Fitting a nanobody to holo-ACP synthase

How does a binder grip a surface where greasy side chains sit among amides and charges? This site on holo-ACP synthase from Mycoplasmatota mixes leucine, valine and isoleucine with asparagine, lysine and glutamate, so a nanobody has to cover carbon without stranding polar groups. All structures and binding effects here were computed, and none has been tested experimentally.

The target: MIGIDITKLSRFKNKTDAFLKKVLHPNELVLYNQLNNDEKIKFLATRWVIKEAIFKANNQKSSFSKLNIVKNKLKYWLIDNNEIIDHRFQISTSNDGDFVVAVVYLIDRR

The starting nanobody: QVQLQESGGGLVQAGGSLRLSCAASGSVTPLLFAGWYRQAPGKQREFVAISLLDITIYAGSVKGRFTISRDNAKNTVYLQMNSLEPEDTAVYYCNVRLGFKEYWGQGTQVTVSA

The predicted pose of the binder on its target:
């Protein structure tokens, strides 16, 4: 299963705390709060587009704040509730100018 | 259930060093998200350092002096504190985040004398 999504970085300027809590997992919020303003915009937009792509790949309706995305060695991973990387979700992103795109490949392991 | 035990605190002169340890036990997988916070008397608890995979983040007041590290085989997180100053005097707390659950240790006192 493959999901793809694209968004604009500029859509994520000046977001409220309520919006952040709806979109970001609590562990993502901890990291977000340590970033400067430009990094915050990119962080939020990137998590948004990845989470949209995840929903398209697995066809599930769950809240964005339940998905914990971590960047490690230039790659993004979905972390489960036991803090284990879910390797079934292969995630790639790209950005050019004001746009960021995410592709998610969900490996069906049954 | 996760239990955290801090150790390594104590009294040290300004300019000195201490190494804090936080051992995790119980139903623990490899620690991916662990950190250190501190609380001085009469102040709110403040962020010191976070370790998540290969990412480390430090509060500005400790950057360059403190180093967080971990040993996943021992489920232990460390805080190496160098060039200590009286302003670093606080109770230091270990924190581990697992999914939506957050765990805290009981704290270890660090006192830096002038």
């Amino acid at each position: 299963m493959i999901g793809i999504d694209i968004t604009k970085l500029s859509r994520f300027k000046n977001k409220t705390d309520a919006f952040l809590k709806k979109v970001l997992h609590p562990n993502e919020l901890v990291l977000y709060n340590q970033l400067n303003n430009d990094e915050k915009i990119k962080f939020l937009a990137t998590r948004w587009v990845i989470k949209e792509a995840i929903f398209k790949a697995n066809n599930q309706k769950s809240s964005f704040s339940k998905l914990n995305i971590v960047k490690n060695k230039l790659k993004y991973w979905l972390i489960d509730n036991n803090e284990i990387i879910d390797h079934r979700f292969q995630i790639s992103t790209s950005n050019d100018g004001d746009f960021v795109v995410a592709v998610v490949y969900l490996i069906d392991r049954r | 259930q996760v239990q955290l035990q801090e150790s390594g605190g104590g009294l040290v002169q300004a300019g000195g060093s201490l190494r804090l340890s936080c051992a995790a036990s119980g139903s623990v997988t490899p620690l991916l998200f662990a950190g250190w916070y501190r609380q001085a008397p009469g102040k709110q608890r403040e962020f010191v350092a976070i370790s998540l995979l290969d990412i480390t983040i430090y509060a500005g007041s400790v950057k360059g002096r403190f180093t967080i590290s971990r040993d996943n085989a021992k489920n232990t997180v460390y805080l190496q504190m160098n060039s200590l100053e009286p302003e670093d005097t606080a109770v230091y707390y270990c924190n581990v985040r697992l999914g939506f659950k957050e765990y805290w240790g009981q704290g270890t006192q660090v006192t830096v004398s002038a």

Residues are numbered sequentially along each chain, with no antibody scheme. Each round mutated the best nanobody so far, the incumbent, and was judged against it.

Round 1 tried T29R+L53G. In CDR1, Thr29 hydrogen-bonded to the backbone of target Asn82, while Leu53 in CDR2 lay against target Val70 and Asn72. The variant was predicted to bind worse. It could not be placed reliably, leaving no contacts to explain the loss.

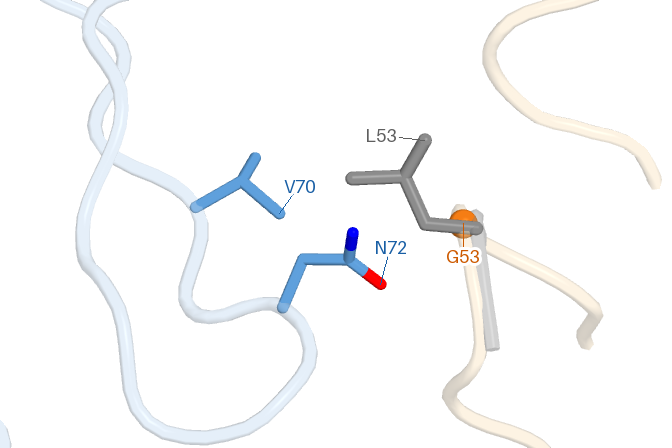
L53G overlaid on the earlier design's pose near target Val70 and Asn72, with the old side chain gray, the new one orange and target residues blue. In every panel, a dashed line is a polar contact in that particular model; the text counts only contacts that most of the models share.

Round 2 made F33Y+L98Y. Phe33 in CDR1 covered target Asn27, Val30 and Leu31, and Leu98 in CDR3 met target Glu83. The predicted effect on binding was negative, and the pose became uncertain. A buried hydroxyl or extra bulk may have been costly, but neither mutation was tested alone.

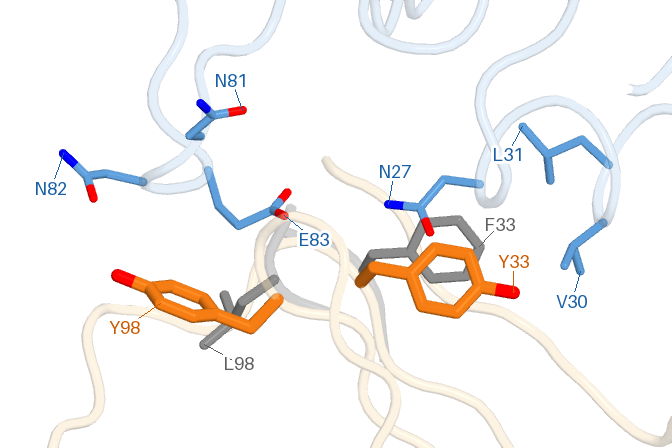
F33Y+L98Y with target Asn27, Val30, Leu31 and Glu83.

Round 3 paired P30N+L52D. Pro30 in CDR1 had no steady partner, and Leu52 in CDR2 touched target Leu31 and Val70. The pair left the nanobody a stronger predicted binder and was kept. Asn30 rested on target Glu83 and hydrogen-bonded to its backbone, Asp52 retained the leucine's partners, and binder Ile50 reached target Leu31. Asparagine can donate a hydrogen bond where proline cannot, which plausibly helped, though the credit belongs to the pair.

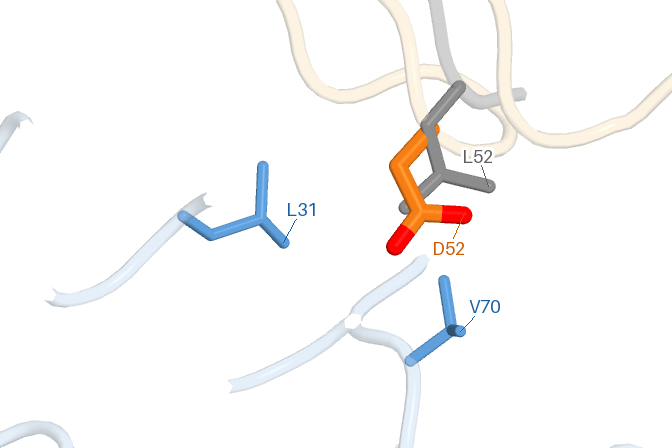
L52D beside target Leu31 and Val70.

Round 4 tried D52F+R97M. Asp52 lay against target Leu31 and Val70, while Arg97 in CDR3 hydrogen-bonded to target Asn27 and leaned on it and Val30. Predicted affinity fell sharply, and no dependable pose emerged. Methionine lacks arginine's hydrogen-bond donors, but the phenyl ring might also have crowded the site.

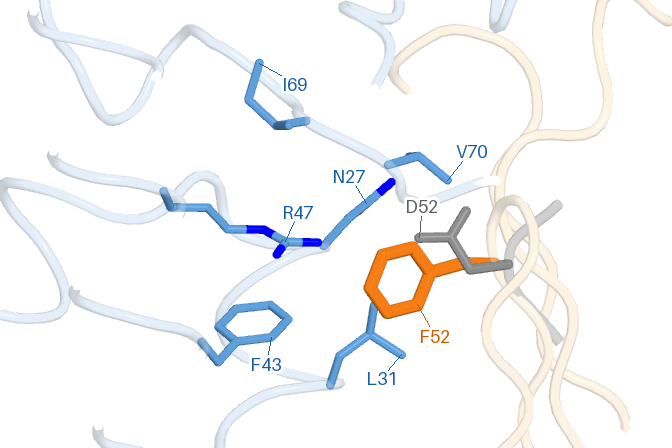
D52F overlaid on the earlier pose near target Leu31, Phe43 and Val70.

Round 5 changed CDR2 with D54Q+I55W. Asp54 touched target Asn72 and hydrogen-bonded to the Lys73 backbone, and Ile55 met target Lys71. This variant was expected to bind worse. Gln54 kept those contacts, Trp55 reached target Leu31, Leu35 and Phe43, and binder Ile57 met target Gln34. However, Thr29 lost its hydrogen bond and Asp52 left target Leu31, so fitting the large ring may have shifted the nanobody.

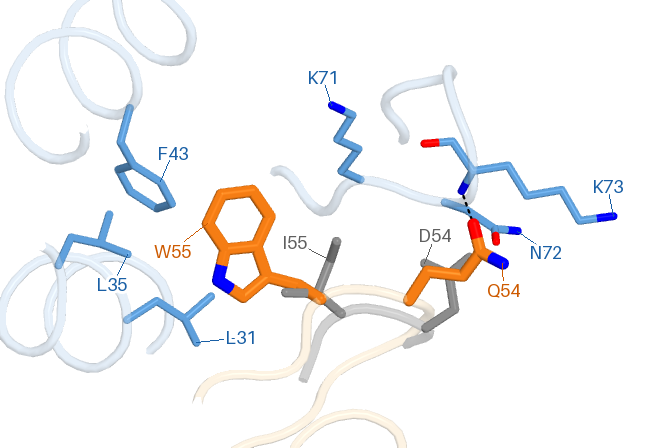
D54Q+I55W among target Leu31, Leu35, Phe43, Asn72 and Lys73.

Round 6 combined R97D+G99S in CDR3. Arg97 engaged target Asn27 and Val30, and the Gly99 backbone hydrogen-bonded to target Glu83. The computed effect was strongly negative, with no trustworthy pose. Aspartate shortens the side chain and reverses its charge, while serine restricts the backbone, and either could have hurt.

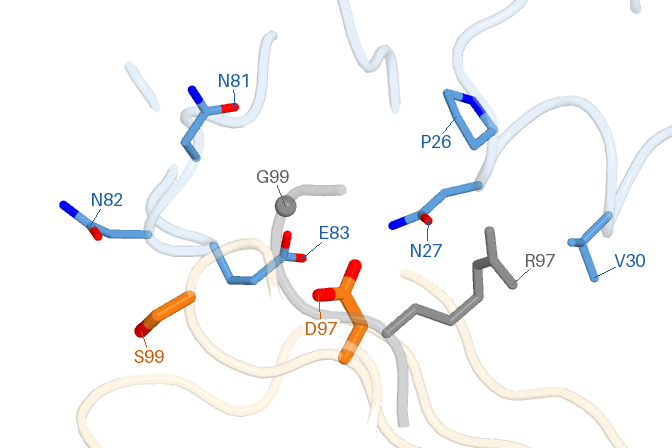
R97D+G99S overlaid on the earlier pose near target Asn27, Val30 and Glu83.

Round 7 tested D54Q+F100S. Asp54 met target Asn72 and Lys73, while Phe100 in CDR3 nestled among target His25, Pro26, Lys66 and Asn81. The pair left a much weaker predicted binder whose placement was unresolved. Since Gln54 had allowed a pose before, losing the broad aromatic face was the likelier cause.

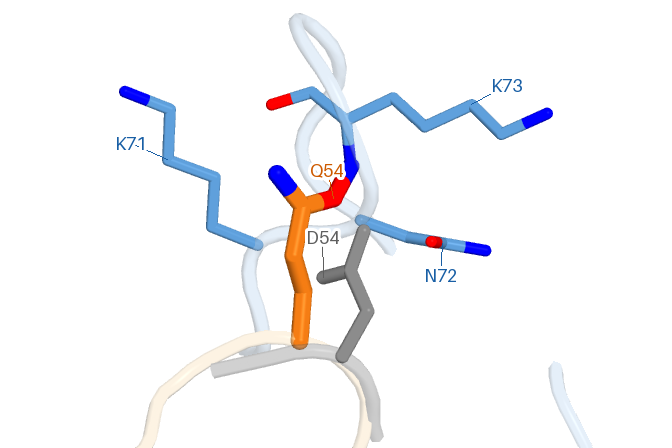
D54Q beside target Lys71, Asn72 and Lys73.

Round 8 made L98I, where the leucine rested against target Glu83. Modeled affinity increased, and this became the incumbent. Ile98 had the same partner, so the contacts did not explain the gain. Branching nearer the backbone may have steadied CDR3.

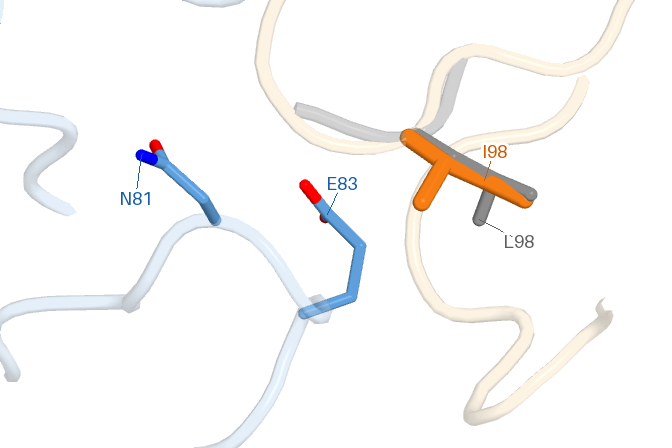
L98I beside target Asn81 and Glu83.

Round 9 tried L53G+I98L. Leu53 covered target Val70 and Asn72, and Ile98 met target Glu83. The variant was predicted to bind far worse. Gly53 had no lasting contact, and Leu98 only grazed target Asn81 and Glu83. Binder Ile50 gained target Val30, while binder Leu32 lost target Ile79. Undoing the isoleucine probably contributed, though the glycine's share was unknown.

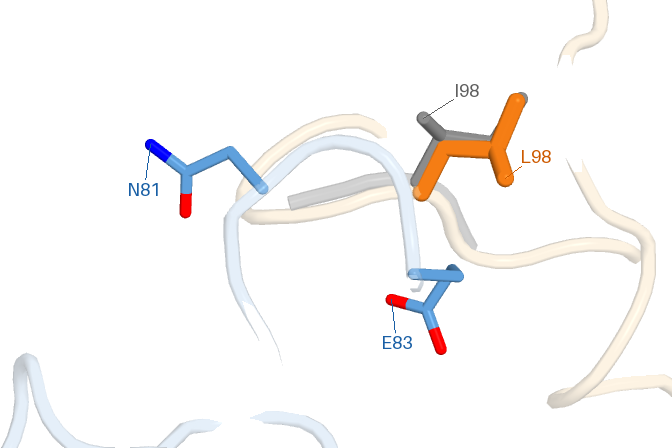
I98L beside target Asn81 and Glu83.

Round 10 tested R97H alone, replacing an arginine that lay along target Asn27 and Val30. The predicted effect was severely negative, and the model found no settled arrangement. This isolated the position's importance: histidine, shorter and mostly neutral, presumably could not match arginine's reach.

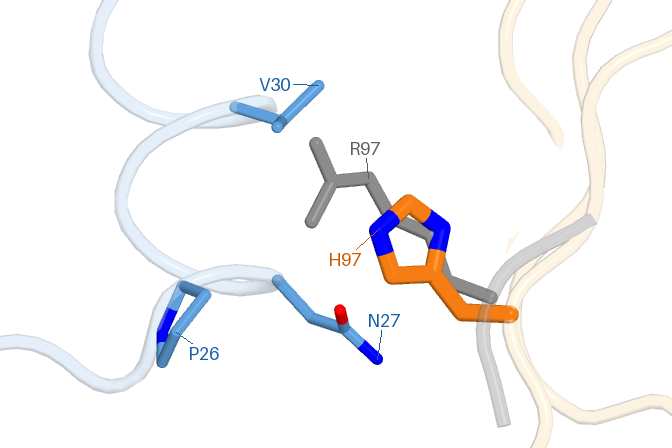
R97H overlaid on the earlier pose near target Pro26, Asn27 and Val30.

Round 11 applied T29R+L53G to the current incumbent. Thr29 now just brushed target Asn82, and Leu53 still touched target Val70 and Asn72. This time the pair made a stronger predicted binder and was adopted. Arg29 settled against target Asn82, while Gly53 had no regular partner. Binder Asn30, Ile50 and Leu57's predecessor Ile57 gained target Ile84, Val30 and Leu35 respectively, though Leu32 lost target Ile79. A smaller CDR2 may have let the nanobody reseat. The reversal from round 1 suggests that the pair depended on mutations adopted in between.

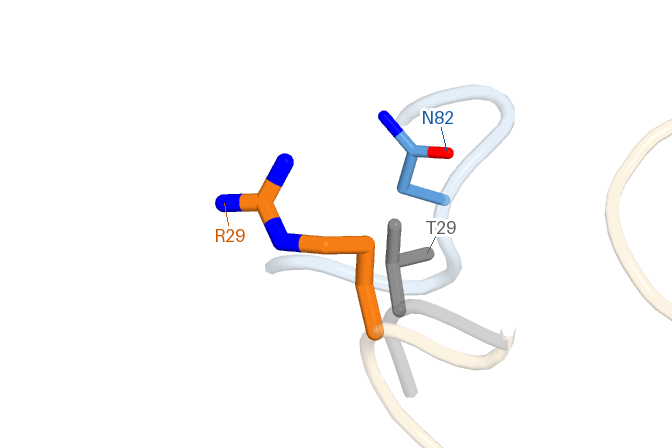
T29R beside target Asn82.

Round 12 made I57Y+R97Y. Ile57 touched target Leu31, Gln34 and Leu35, and Arg97 held target Asn27 and Val30. Predicted affinity dropped steeply, and the pose was unreliable. Losing the arginine could account for that, so little was learned about Tyr57.

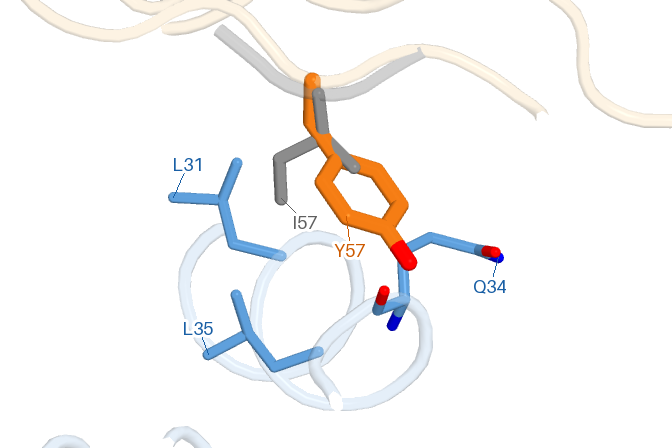
I57Y overlaid on the earlier pose near target Leu31, Gln34 and Leu35.

Round 13 tried D54W, where the aspartate met target Lys71 and Asn72. The variant was expected to bind about as well, and the incumbent stayed. Trp54 extended to target Val70, Ile79 and Ile85, but Asn30 lost target Ile84 and Ile57 lost target Leu35. The gains and losses seemingly canceled.

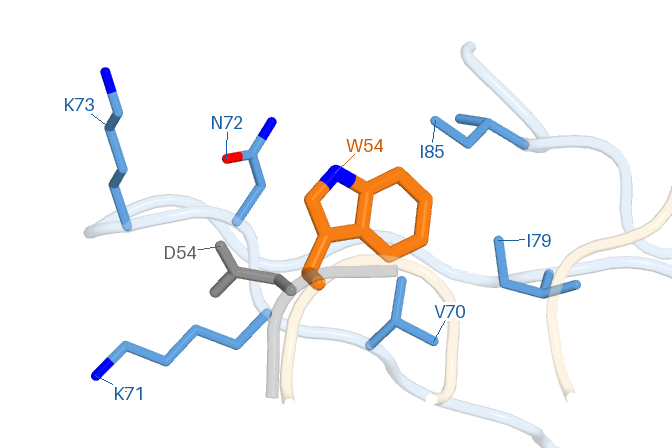
D54W among target Val70, Lys71, Asn72, Ile79 and Ile85.

Round 14 tested I50F in CDR2, whose isoleucine sat on target Val30 and Leu31. The computed effect was strongly negative, with no credible placement. Both side chains are hydrophobic, so the rigid ring was probably too bulky against this helix.

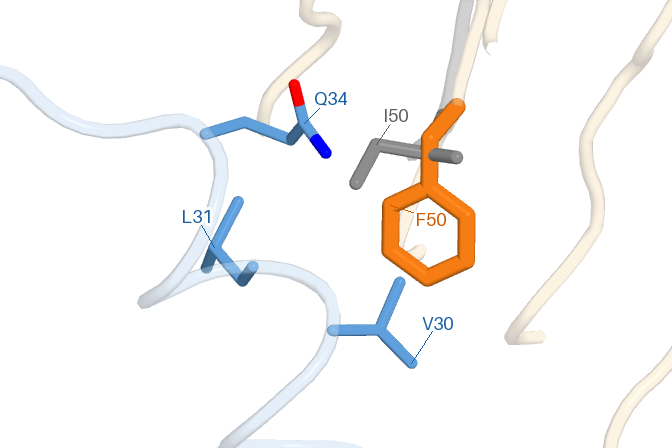
I50F near target Val30, Leu31 and Gln34.

Round 15 paired N30R+I55T. Asn30 touched target Glu83 and Ile84 and hydrogen-bonded to the Glu83 backbone, while Ile55 skimmed target Leu31, Phe43 and Arg47. The pair left an about equally good predicted binder and was not kept. Arg30 retained both neighbors without the hydrogen bond, and Thr55 grazed target Lys71. Leu32 and Asp52 regained target Ile79 and Val70, but Ile50 lost target Val30 and Asp52 neared the like-charged target Glu83, perhaps an even trade.

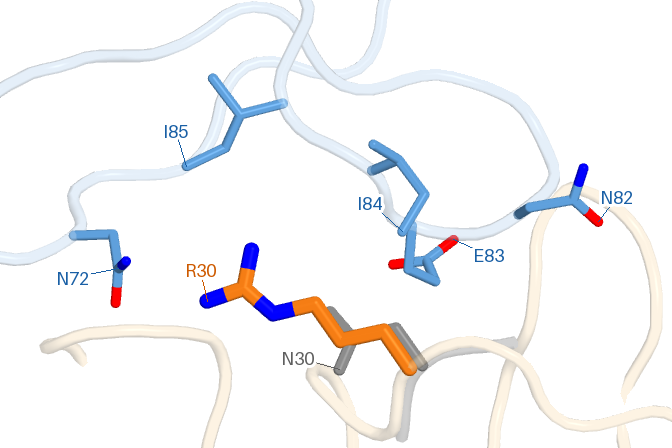
N30R near target Asn82, Glu83 and Ile84.

Round 16 made I57L, where the isoleucine contacted target Leu31, Gln34 and Leu35. Predicted affinity rose, and the mutation was kept. Leu57 held only the target leucines, but Leu32 regained target Ile79 and Asp54 formed a backbone-to-backbone hydrogen bond with target Lys71. Leucine's shape may have seated CDR2 better, outweighing Ile50's loss of target Val30 and Asp52's approach to target Glu83.

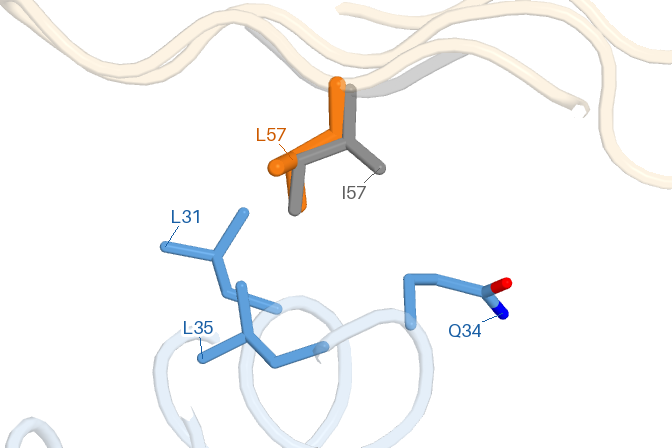
I57L beside target Leu31, Gln34 and Leu35.

That variant, carrying T29R+P30N+L52D+L53G+I57L+L98I, was the best overall, with a confidently modeled interface and far better predicted binding than the start.

Its sequence: QVQLQESGGGLVQAGGSLRLSCAASGSVRNLLFAGWYRQAPGKQREFVAISDGDITLYAGSVKGRFTISRDNAKNTVYLQMNSLEPEDTAVYYCNVRIGFKEYWGQGTQVTVSA

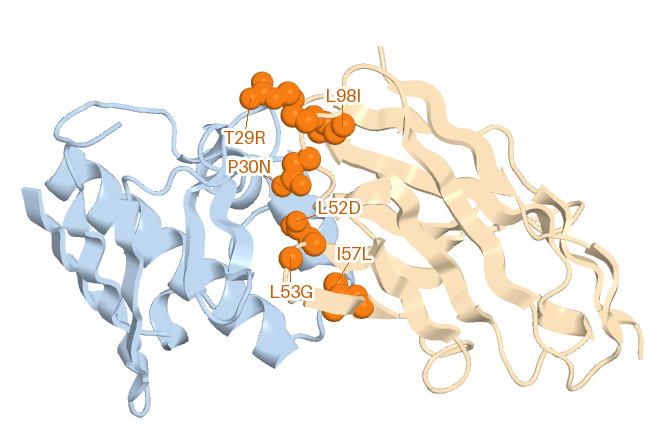
The final complex, with the target pale blue, the nanobody pale orange and changed side chains as orange spheres.

The predictions favor aliphatic side chains against the target's helical patch: binder Ile50 on Leu31, and binder Leu57 on Leu31 and Leu35, with the original Phe33 nearby. They favor keeping Arg97 for target Asn27 and Val30, since every variant lacking it fared far worse. Along target Asn81 to Ile84, they favor isoleucine over leucine at binder position 98, and support Arg29, Asn30, Gly99 and Phe100, although those were only tested in pairs. Binder position 54 is more forgiving, accepting either an aspartate that hydrogen-bonds to the target backbone or a tryptophan. The things to avoid are a bulky ring at binder position 50 and, less certainly, added aromatic bulk at 52, 55 or 98, because covering more of this surface did not by itself improve predicted binding.